Edits to a minibinder against a phage QLRG family protein

The target was a phage QLRG family protein from Bacillota, annotated as a putative DNA packaging protein.

Target sequence: MILTLVEAKKYLKGDESDTSEDLDILSLITAAEEYLKNAGCKLPEGNELAKLAIKLLVVHWHENREPIGKADKLQYSLSNIILQLQFCYEEETII

Starting minibinder, 65 residues: SNPSEEKIEEALDKLLDFLIKLVRDEATEEVIKEAEEAIEILKGDPKYKNAVKVMEEIIEEVKAQ

Co-folded model of the target and the binder:
């Protein structure tokens, strides 16, 4: 998991001591990572661009349950990030 | 945290704030200016060159609209 629950909760409107949404937030983080992986992204540990993409998706879905394609500005921002994550990093290059 | 780490984290937080506000149709000229300033901080460290490139491309597109 690239983004931690603590990091994600920092950007959501909840009280950090409130754990009632923790499982739902973890599910959003998992969904964001899977979405990016299915889009062909490499998600290196500690990569701040990968974290930005995951954070954006988690915040967006936490506020809205709509598909990404209906949020035109979200889709545009993500497309640029996805291109970098597809081509500029490699997770496994060993022969 | 040390001053270099704190500056980088603040810059990354400003870039996330810009992206969130852009999605909400709330990216004002001031928000864009703050994102540009955050990019300048990250440019000081080649570790973030790919993030800088992406954010500059997004900002240029936003400004072109």
């Amino acid at each position: 998991m690239i983004l931690t629950l603590v990091e994600a909760k920092k950007y959501l409107k909840g009280d950090e001591s409130d754990t009632s949404e923790d499982l739902d937030i973890l599910s959003l983080i998992t969904a964001a990572e899977e979405y990016l992986k299915n889009a062909g992204c490499k998600l290196p540990e500690g990569n701040e661009l990968a974290k930005l993409a995951i954070k954006l998706l988690v915040v967006h879905w936490h506020e809205n349950r709509e598909p990404i394609g209906k949020a035109d500005k979200l889709q545009y921002s993500l497309s640029n990030i996805i291109l970098q994550l597809q081509f500029c990093y490699e997770e496994e290059t060993i022969i | 945290s040390n001053p270099s780490e704190e500056k980088i984290e603040e810059a990354l937080d400003k870039l996330l704030d810009f992206l969130i506000k852009l999605v909400r149709d709330e990216a004002t000229e001031e928000v864009i200016k703050e994102a540009e300033e955050a990019i300048e901080i990250l440019k000081g460290d080649p570790k973030y060159k790919n993030a800088v490139k992406v954010m500059e491309e997004i900002i240029e597109e936003v400004k072109a609209q």

All structures and outcomes below were predicted by a model, and none was tested experimentally.

The first mutant carried L16Y, in helix 1 of the binder, where Leu16 lay among the target's Tyr11, Leu52, Lys55 and Leu56. It ranked far worse than the starting design, which remained the incumbent. The model could not place the mutant on the target with confidence, so there were no reliable new contacts to inspect. Tyrosine's rigid ring and polar hydroxyl probably did not fit a largely nonpolar site that had accommodated leucine.

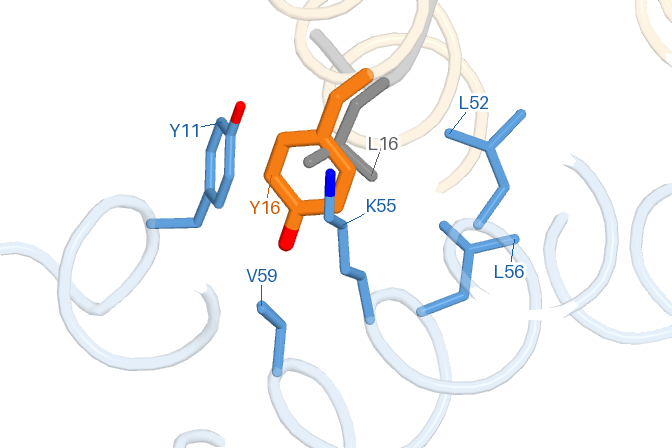
Binder edit L16Y, with the old side chain in gray, the new one in orange, and target residues Tyr11, Leu52, Lys55, Leu56 and Val59 in blue. Dashes in these pictures mark polar contacts in a single prediction; the description keeps to bonds found in a majority of the models.

In helix 3, N50H replaced an asparagine that rested against the target's Tyr89 and hydrogen-bonded to it. Predicted binding was stronger, and this mutant became the incumbent. His50 stayed against Tyr89, also touched the target's Cys88, and made its hydrogen bond to the target's Gln84 instead. The imidazole likely suited this spot because it offers both a flat surface for the loop residues and a polar nitrogen for the glutamine.

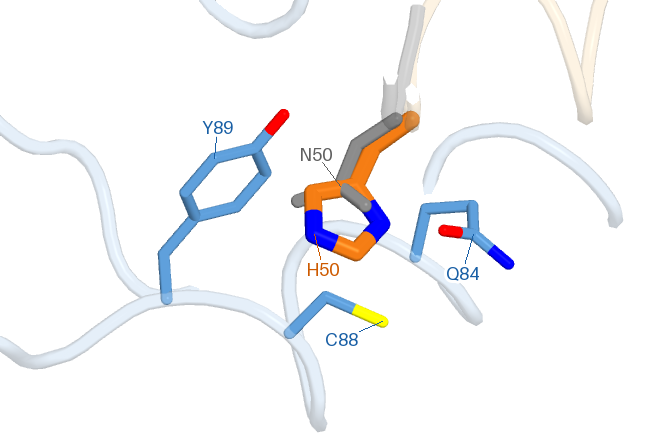
Binder edit N50H with target residues Gln84, Cys88 and Tyr89.

L22F and A51I came together. Leu22, in helix 1, had touched the target's Lys73, and Ala51, in helix 3, the target's Leu49. The pair was predicted to stabilize the complex, and both edits were carried forward. Each new residue kept the old contact and reached further across the target, Phe22 to Tyr76 and Ile51 to Glu48. The larger side chains plausibly buried more nonpolar surface, though the contribution of each could not be separated.

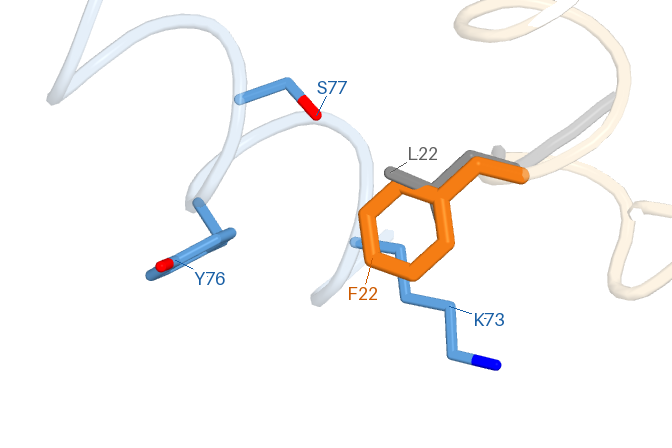
The L22F site beside the target's Lys73, Tyr76 and Ser77.

K53R altered a helix 3 lysine that only grazed the target's Gln84. The mutant ranked about level with the incumbent and was not kept. Arg53 made the same marginal contact, so exchanging one long, positive side chain for another seemed to offer the target nothing new.

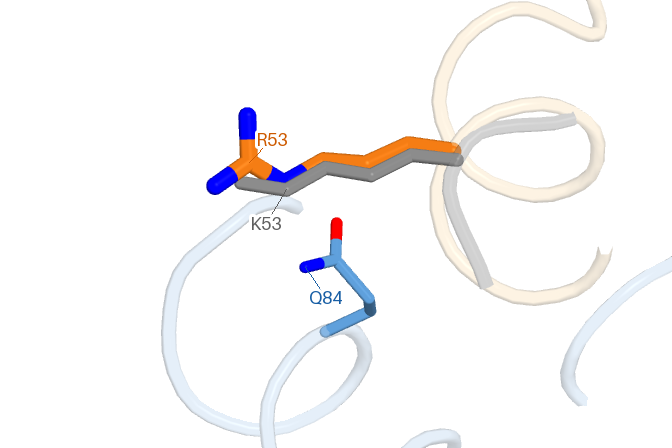
Binder edit K53R and the target's Gln84.

The next mutant combined V54A, E57N and E61F, all in helix 3. Val54 had sat against the target's Asn80, Ile81 and Gln84, Glu57 had skimmed its Tyr76 and Asn80, and Glu61 had leaned on that same tyrosine. Predicted affinity hardly moved, and the incumbent stayed. Ala54 reached only Ile81, Asn57 hydrogen-bonded to Asn80, and Phe61 lay against Tyr76. Elsewhere on the binder, Lys53 settled against Gln84, while Phe22 and Ile58 lost Tyr76. Gains and losses may have cancelled.

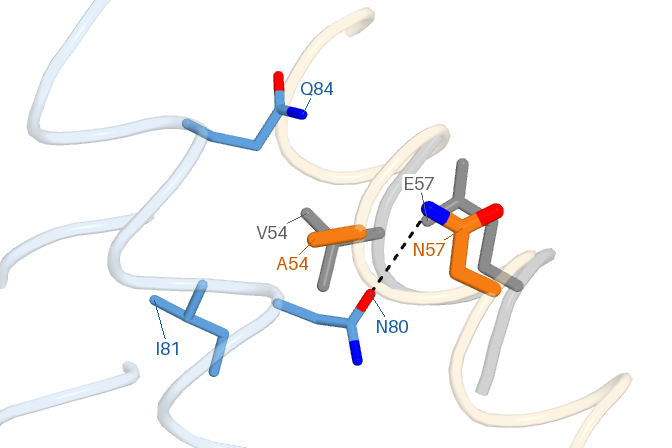
Binder edits V54A and E57N with target residues Asn80, Ile81 and Gln84.

K53N put a short, neutral amide in place of the binder lysine on the fringe of the target's Gln84. By the model, this mutant was about as likely to bind as the incumbent, and it was set aside. Asn53 also only brushed Gln84, which suggested that neither length nor charge mattered much here.

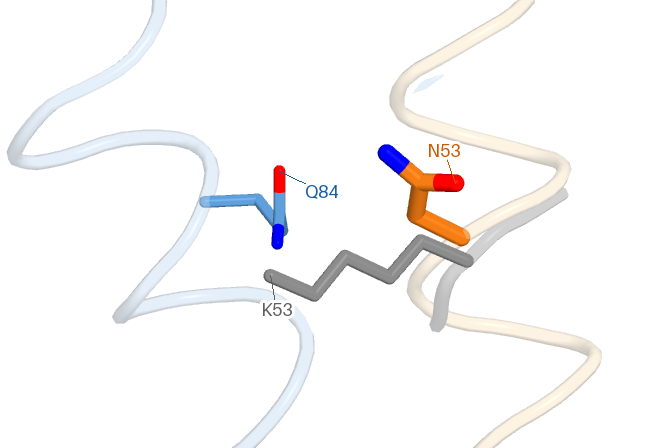
The K53N site next to the target's Gln84.

I51M, K53L and E61F were then made together in helix 3. Ile51 had contacted the target's Glu48 and Leu49, Lys53 had just reached its Gln84, and Glu61 had rested on its Tyr76. The mutant ranked better and became the incumbent, with all three edits. Met51 kept the isoleucine's partners and added the target's Leu52, Leu53 had no consistent contact, and Phe61 lay on Tyr76. The binder's Val54 also picked up Leu49. Methionine's reach into the leucine patch and an aromatic partner for the tyrosine could both have helped, but this mutant isolated neither.

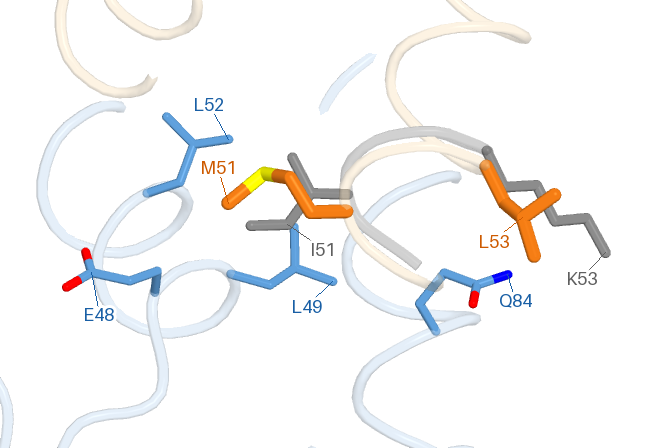
Binder edits I51M and K53L with target residues Glu48, Leu49, Leu52 and Gln84.

L53N changed the binder's new leucine, which had no lasting contact with the target. Predicted binding was essentially unchanged, so Leu53 was retained. Asn53 did not engage the target either. This indifference suggested that the leucine had contributed little to the preceding gain.

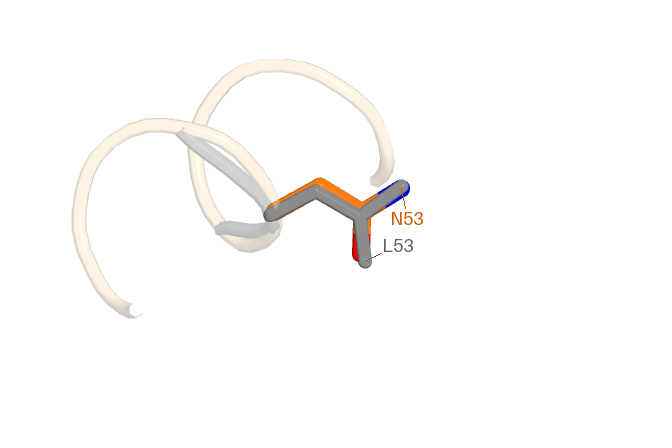
Binder edit L53N, with no target residue near enough to be drawn.

V54Y introduced an aromatic ring in helix 3, where valine was nestled among the target's Leu49, Asn80, Ile81 and Gln84. Predicted affinity fell sharply, and the edit was dropped. Tyr54 touched the target's Leu49, Leu52, Asn80 and Ile81 and hydrogen-bonded to the backbone of its Ser77. However, the binder's His50 lost its hydrogen bond to Gln84, and the binder's Ile58 lost Ser77. The ring probably made its own contacts at the cost of displacing the rest of the helix.

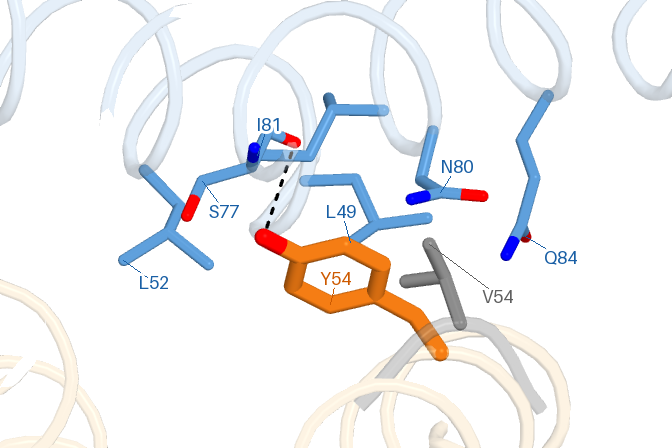
The V54Y site among the target's Leu49, Leu52, Ser77, Asn80, Ile81 and Gln84.

V54L added just one carbon to the same valine, facing the target's Leu49, Asn80, Ile81 and Gln84. This edit was predicted to destabilize the complex greatly, and the incumbent stood. Leu54 kept all of valine's partners, but the binder's His50 lost its hydrogen bond to Gln84, and its Met51 and Ile58 parted from the target's Leu52 and Ser77, respectively. Even a little extra bulk apparently kept helix 3 from seating closely.

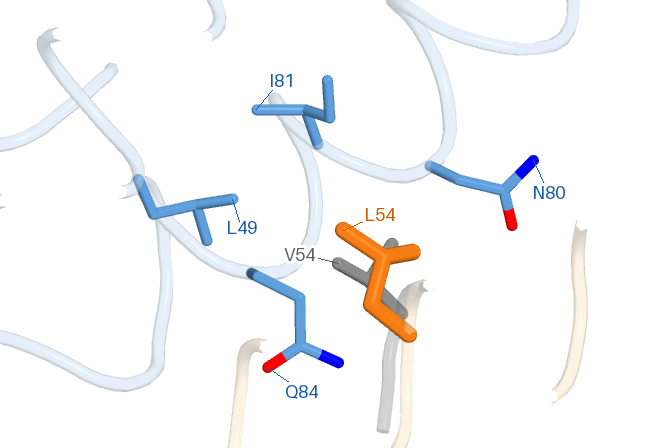
Binder edit V54L with target residues Leu49, Asn80, Ile81 and Gln84.

L12Y and Y48K changed two binder residues, one in helix 1 and one in a loop, that both lay against the target's Glu48. The mutant was less likely to bind, by the model, and was discarded. Tyr12 contacted the target's Glu48, Leu52 and Lys55 and hydrogen-bonded to the backbone of Glu48 and Leu52, while the binder's Lys48 formed a salt bridge with Glu48. These added contacts did not explain the decline. One possibility is that they failed to repay the cost of stripping water from the polar groups.

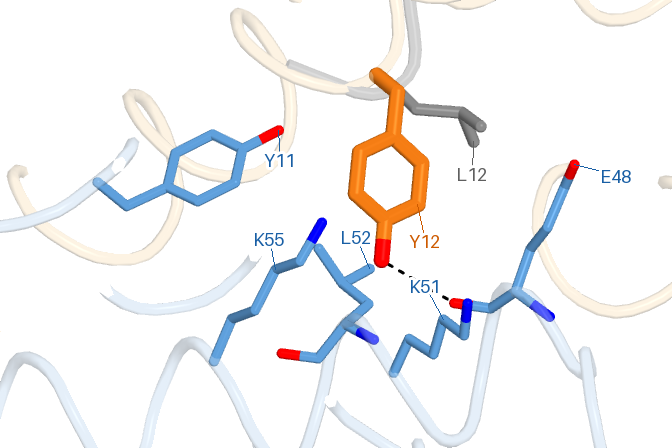
The L12Y site with the target's Tyr11, Glu48, Lys51, Leu52 and Lys55.

V23A was paired with E57N. Val23, in helix 1, had touched the target's Leu74, and Glu57, in helix 3, had made glancing contact with its Tyr76 and Asn80. The ranking stayed about the same, and neither edit was adopted. Ala23 still reached Leu74, Asn57 only grazed Tyr76, and the binder's Ile58 lost that tyrosine. A methyl group appeared to be enough at position 23.

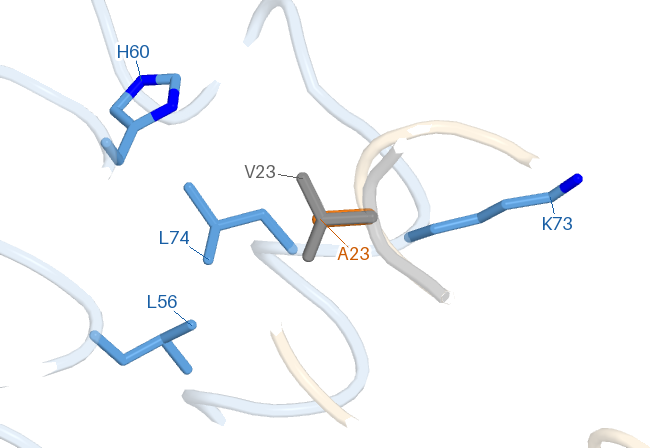
Binder edit V23A with target residues Leu56, His60, Lys73 and Leu74.

Another mutant joined F22I and R24N in helix 1 with V54M in helix 3. On the target, Phe22 had met Lys73 and Tyr76, Arg24 had formed a salt bridge with Glu63, and Val54 had faced Leu49, Asn80, Ile81 and Gln84. Predicted binding was far weaker, leaving the incumbent in place. Ile22 and Asn24 scarcely reached the target, the salt bridge was gone, and Met54 lacked the Leu49 contact. The binder's Asp25 no longer rested against Lys73, its His50 lost the hydrogen bond to Gln84, and its Met51 left the target's Leu52. Those last two losses echoed V54L and suggested crowding, although any of the edits could have contributed.

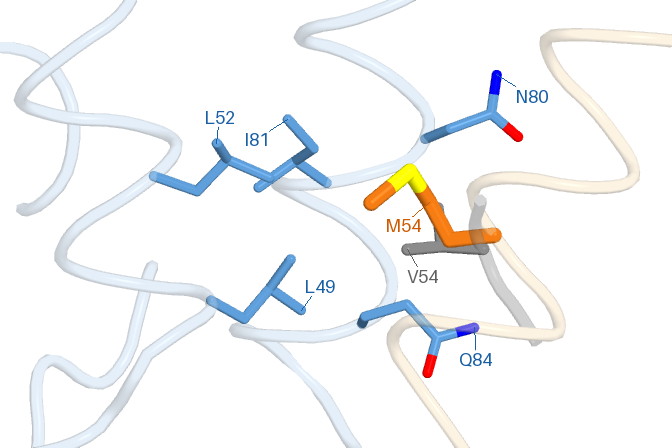
The V54M site among the target's Leu49, Leu52, Asn80, Ile81 and Gln84.

V23A returned alongside M51I. Val23 had been in contact with the target's Leu74, and Met51 with its Glu48, Leu49 and Leu52. Predicted affinity held roughly steady, and the incumbent was kept. Ala23 again touched Leu74, whereas Ile51 fell short of Leu52 and the binder's Val54 lost Leu49. Methionine's extra reach therefore seemed dispensable, hinting that E61F had mattered in the earlier gain.

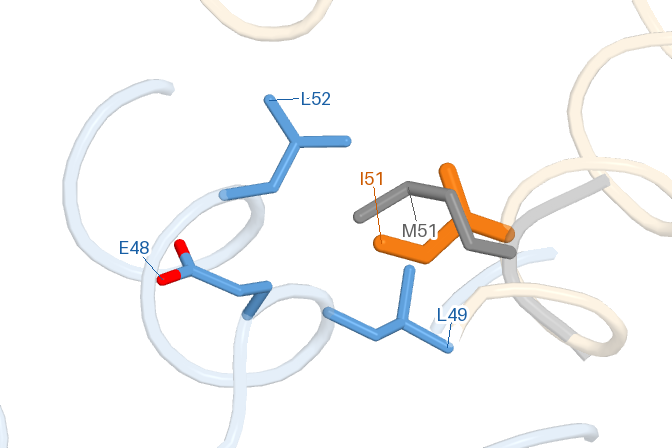
Binder edit M51I with target residues Glu48, Leu49 and Leu52.

R24Y and H50F put aromatic residues in place of Arg24, which paired with the target's Glu63, and His50, which hydrogen-bonded to the target's Gln84 and lay against its Cys88 and Tyr89. This mutant ranked worse and was not carried forward. Tyr24 hydrogen-bonded to the target's His60 and touched both it and the target's Arg65. Phe50 kept the Cys88 and Tyr89 contacts, but its side chain could not hydrogen-bond to Gln84. Losing the salt bridge, that hydrogen bond, or both was the likely cost.

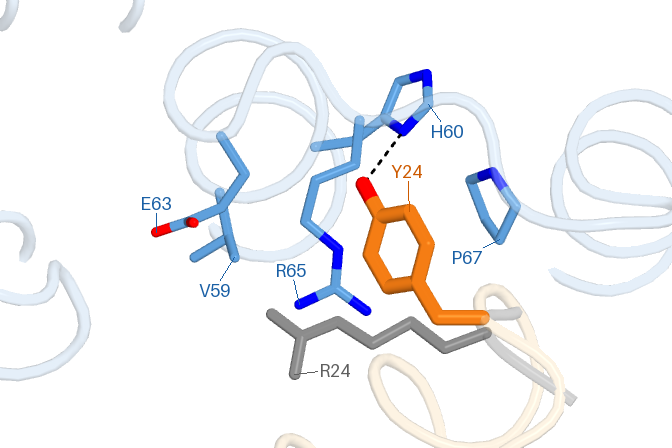
The R24Y site with the target's Val59, His60, Glu63, Arg65 and Pro67.

M51Q placed a polar side chain of similar length where methionine met the target's Glu48, Leu49 and Leu52. Predicted affinity fell, and Met51 stayed. Gln51 touched Glu48 and Leu49 and hydrogen-bonded to the Leu49 backbone, but missed Leu52. Isoleucine had also missed Leu52 without an evident penalty, so the likelier cause was an amide sitting against a nonpolar patch.

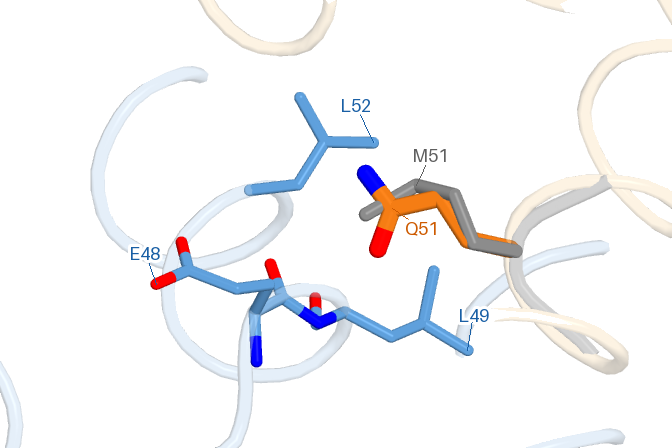
Binder edit M51Q beside the target's Glu48, Leu49 and Leu52.

L16M, V23A and G44K were tried as a set. Leu16 had been surrounded by the target's Tyr11, Leu52, Lys55 and Leu56, Val23 had touched its Leu74, and Gly44, in binder helix 2, had no regular partner on the target. The mutant ranked on a par with the incumbent and did not replace it. Met16 kept all of leucine's contacts except Leu52, Ala23 held Leu74, and Lys44 remained uninvolved. The binder's Asp13 no longer lay against Tyr11. Flexible, nonpolar methionine presumably adapted to a site where tyrosine could not.

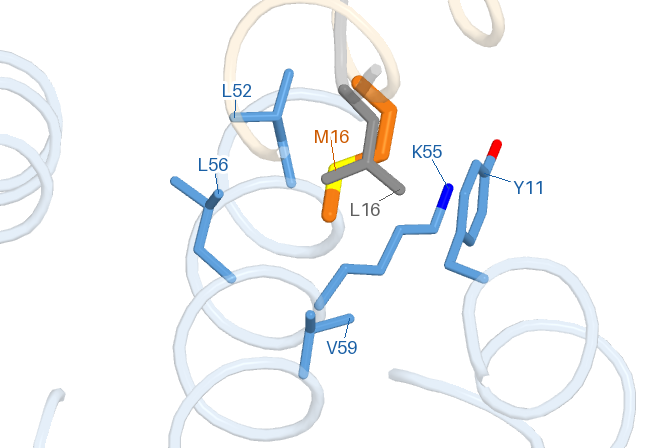
The L16M site among the target's Tyr11, Leu52, Lys55, Leu56 and Val59.

F22L, M51I and I58T were combined. Phe22 had contacted the target's Lys73 and Tyr76, Met51 its Glu48, Leu49 and Leu52, and Ile58, in binder helix 3, its Tyr76, Ser77 and Asn80. By the model, the mutant was far less likely to bind, and it was dropped. Leu22 lost Tyr76, Ile51 lost Leu52, and Thr58 only skimmed the isoleucine's former partners. The binder's Asp25 and Val54 also ceased to rest against Lys73 and Leu49, respectively. Since M51I had been tolerated earlier, thinner nonpolar cover around Tyr76 from the other two edits was the more plausible cause.

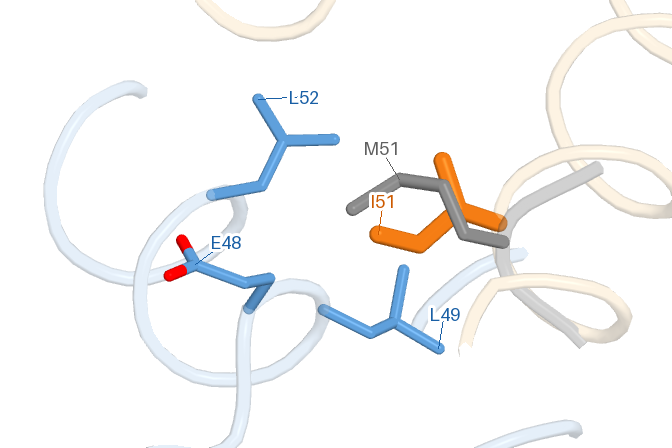
The M51I site with the target's Glu48, Leu49 and Leu52.

The best design overall was the incumbent established by I51M, K53L and E61F. It differed from the start by L22F, N50H, A51M, K53L and E61F, ranked far better than the start, and had a confidently predicted interface.

Final sequence: SNPSEEKIEEALDKLLDFLIKFVRDEATEEVIKEAEEAIEILKGDPKYKHMVLVMEEIIEFVKAQ

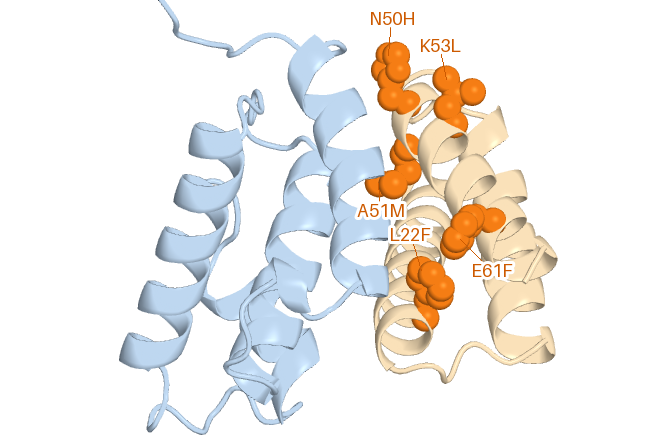
The whole final complex, with the target in pale blue, the binder in pale orange, and side chains that differ from the start as orange spheres.

Taken together, the predictions favored a binder that laid nonpolar side chains from helices 1 and 3 across the target's helices, with polar pairs around them. On helix 1, position 16 suited leucine or, apparently, methionine against the target's Tyr11 and Leu56. Phenylalanine at 22 reached the target's Lys73 and Tyr76, and valine or alanine served at 23. The binder's Leu19 and Ile20 covered the target's Leu52, Leu56 and Val59, but were never edited. Also unedited were the binder's Glu9 and Asp13, which formed salt bridges with the target's Lys10, and its Asp25, which paired with Lys73. Arginine at 24, opposite the target's Glu63, looked worth keeping, though it was only replaced alongside other edits.

On helix 3, the predictions favored histidine at 50 for the target's Gln84, Cys88 and Tyr89, methionine or isoleucine at 51, and nothing larger than valine at 54. Isoleucine at 58 and phenylalanine at 61, both against the target's Tyr76, had support only from combined edits, and position 53 accepted everything tried. The changes to avoid were tyrosine at 16, added bulk at 54, glutamine at 51, the L12Y and Y48K pair, and probably a small polar residue at 58. New hydrogen bonds alone were a poor guide to predicted affinity, as several mutants gained them and still ranked worse.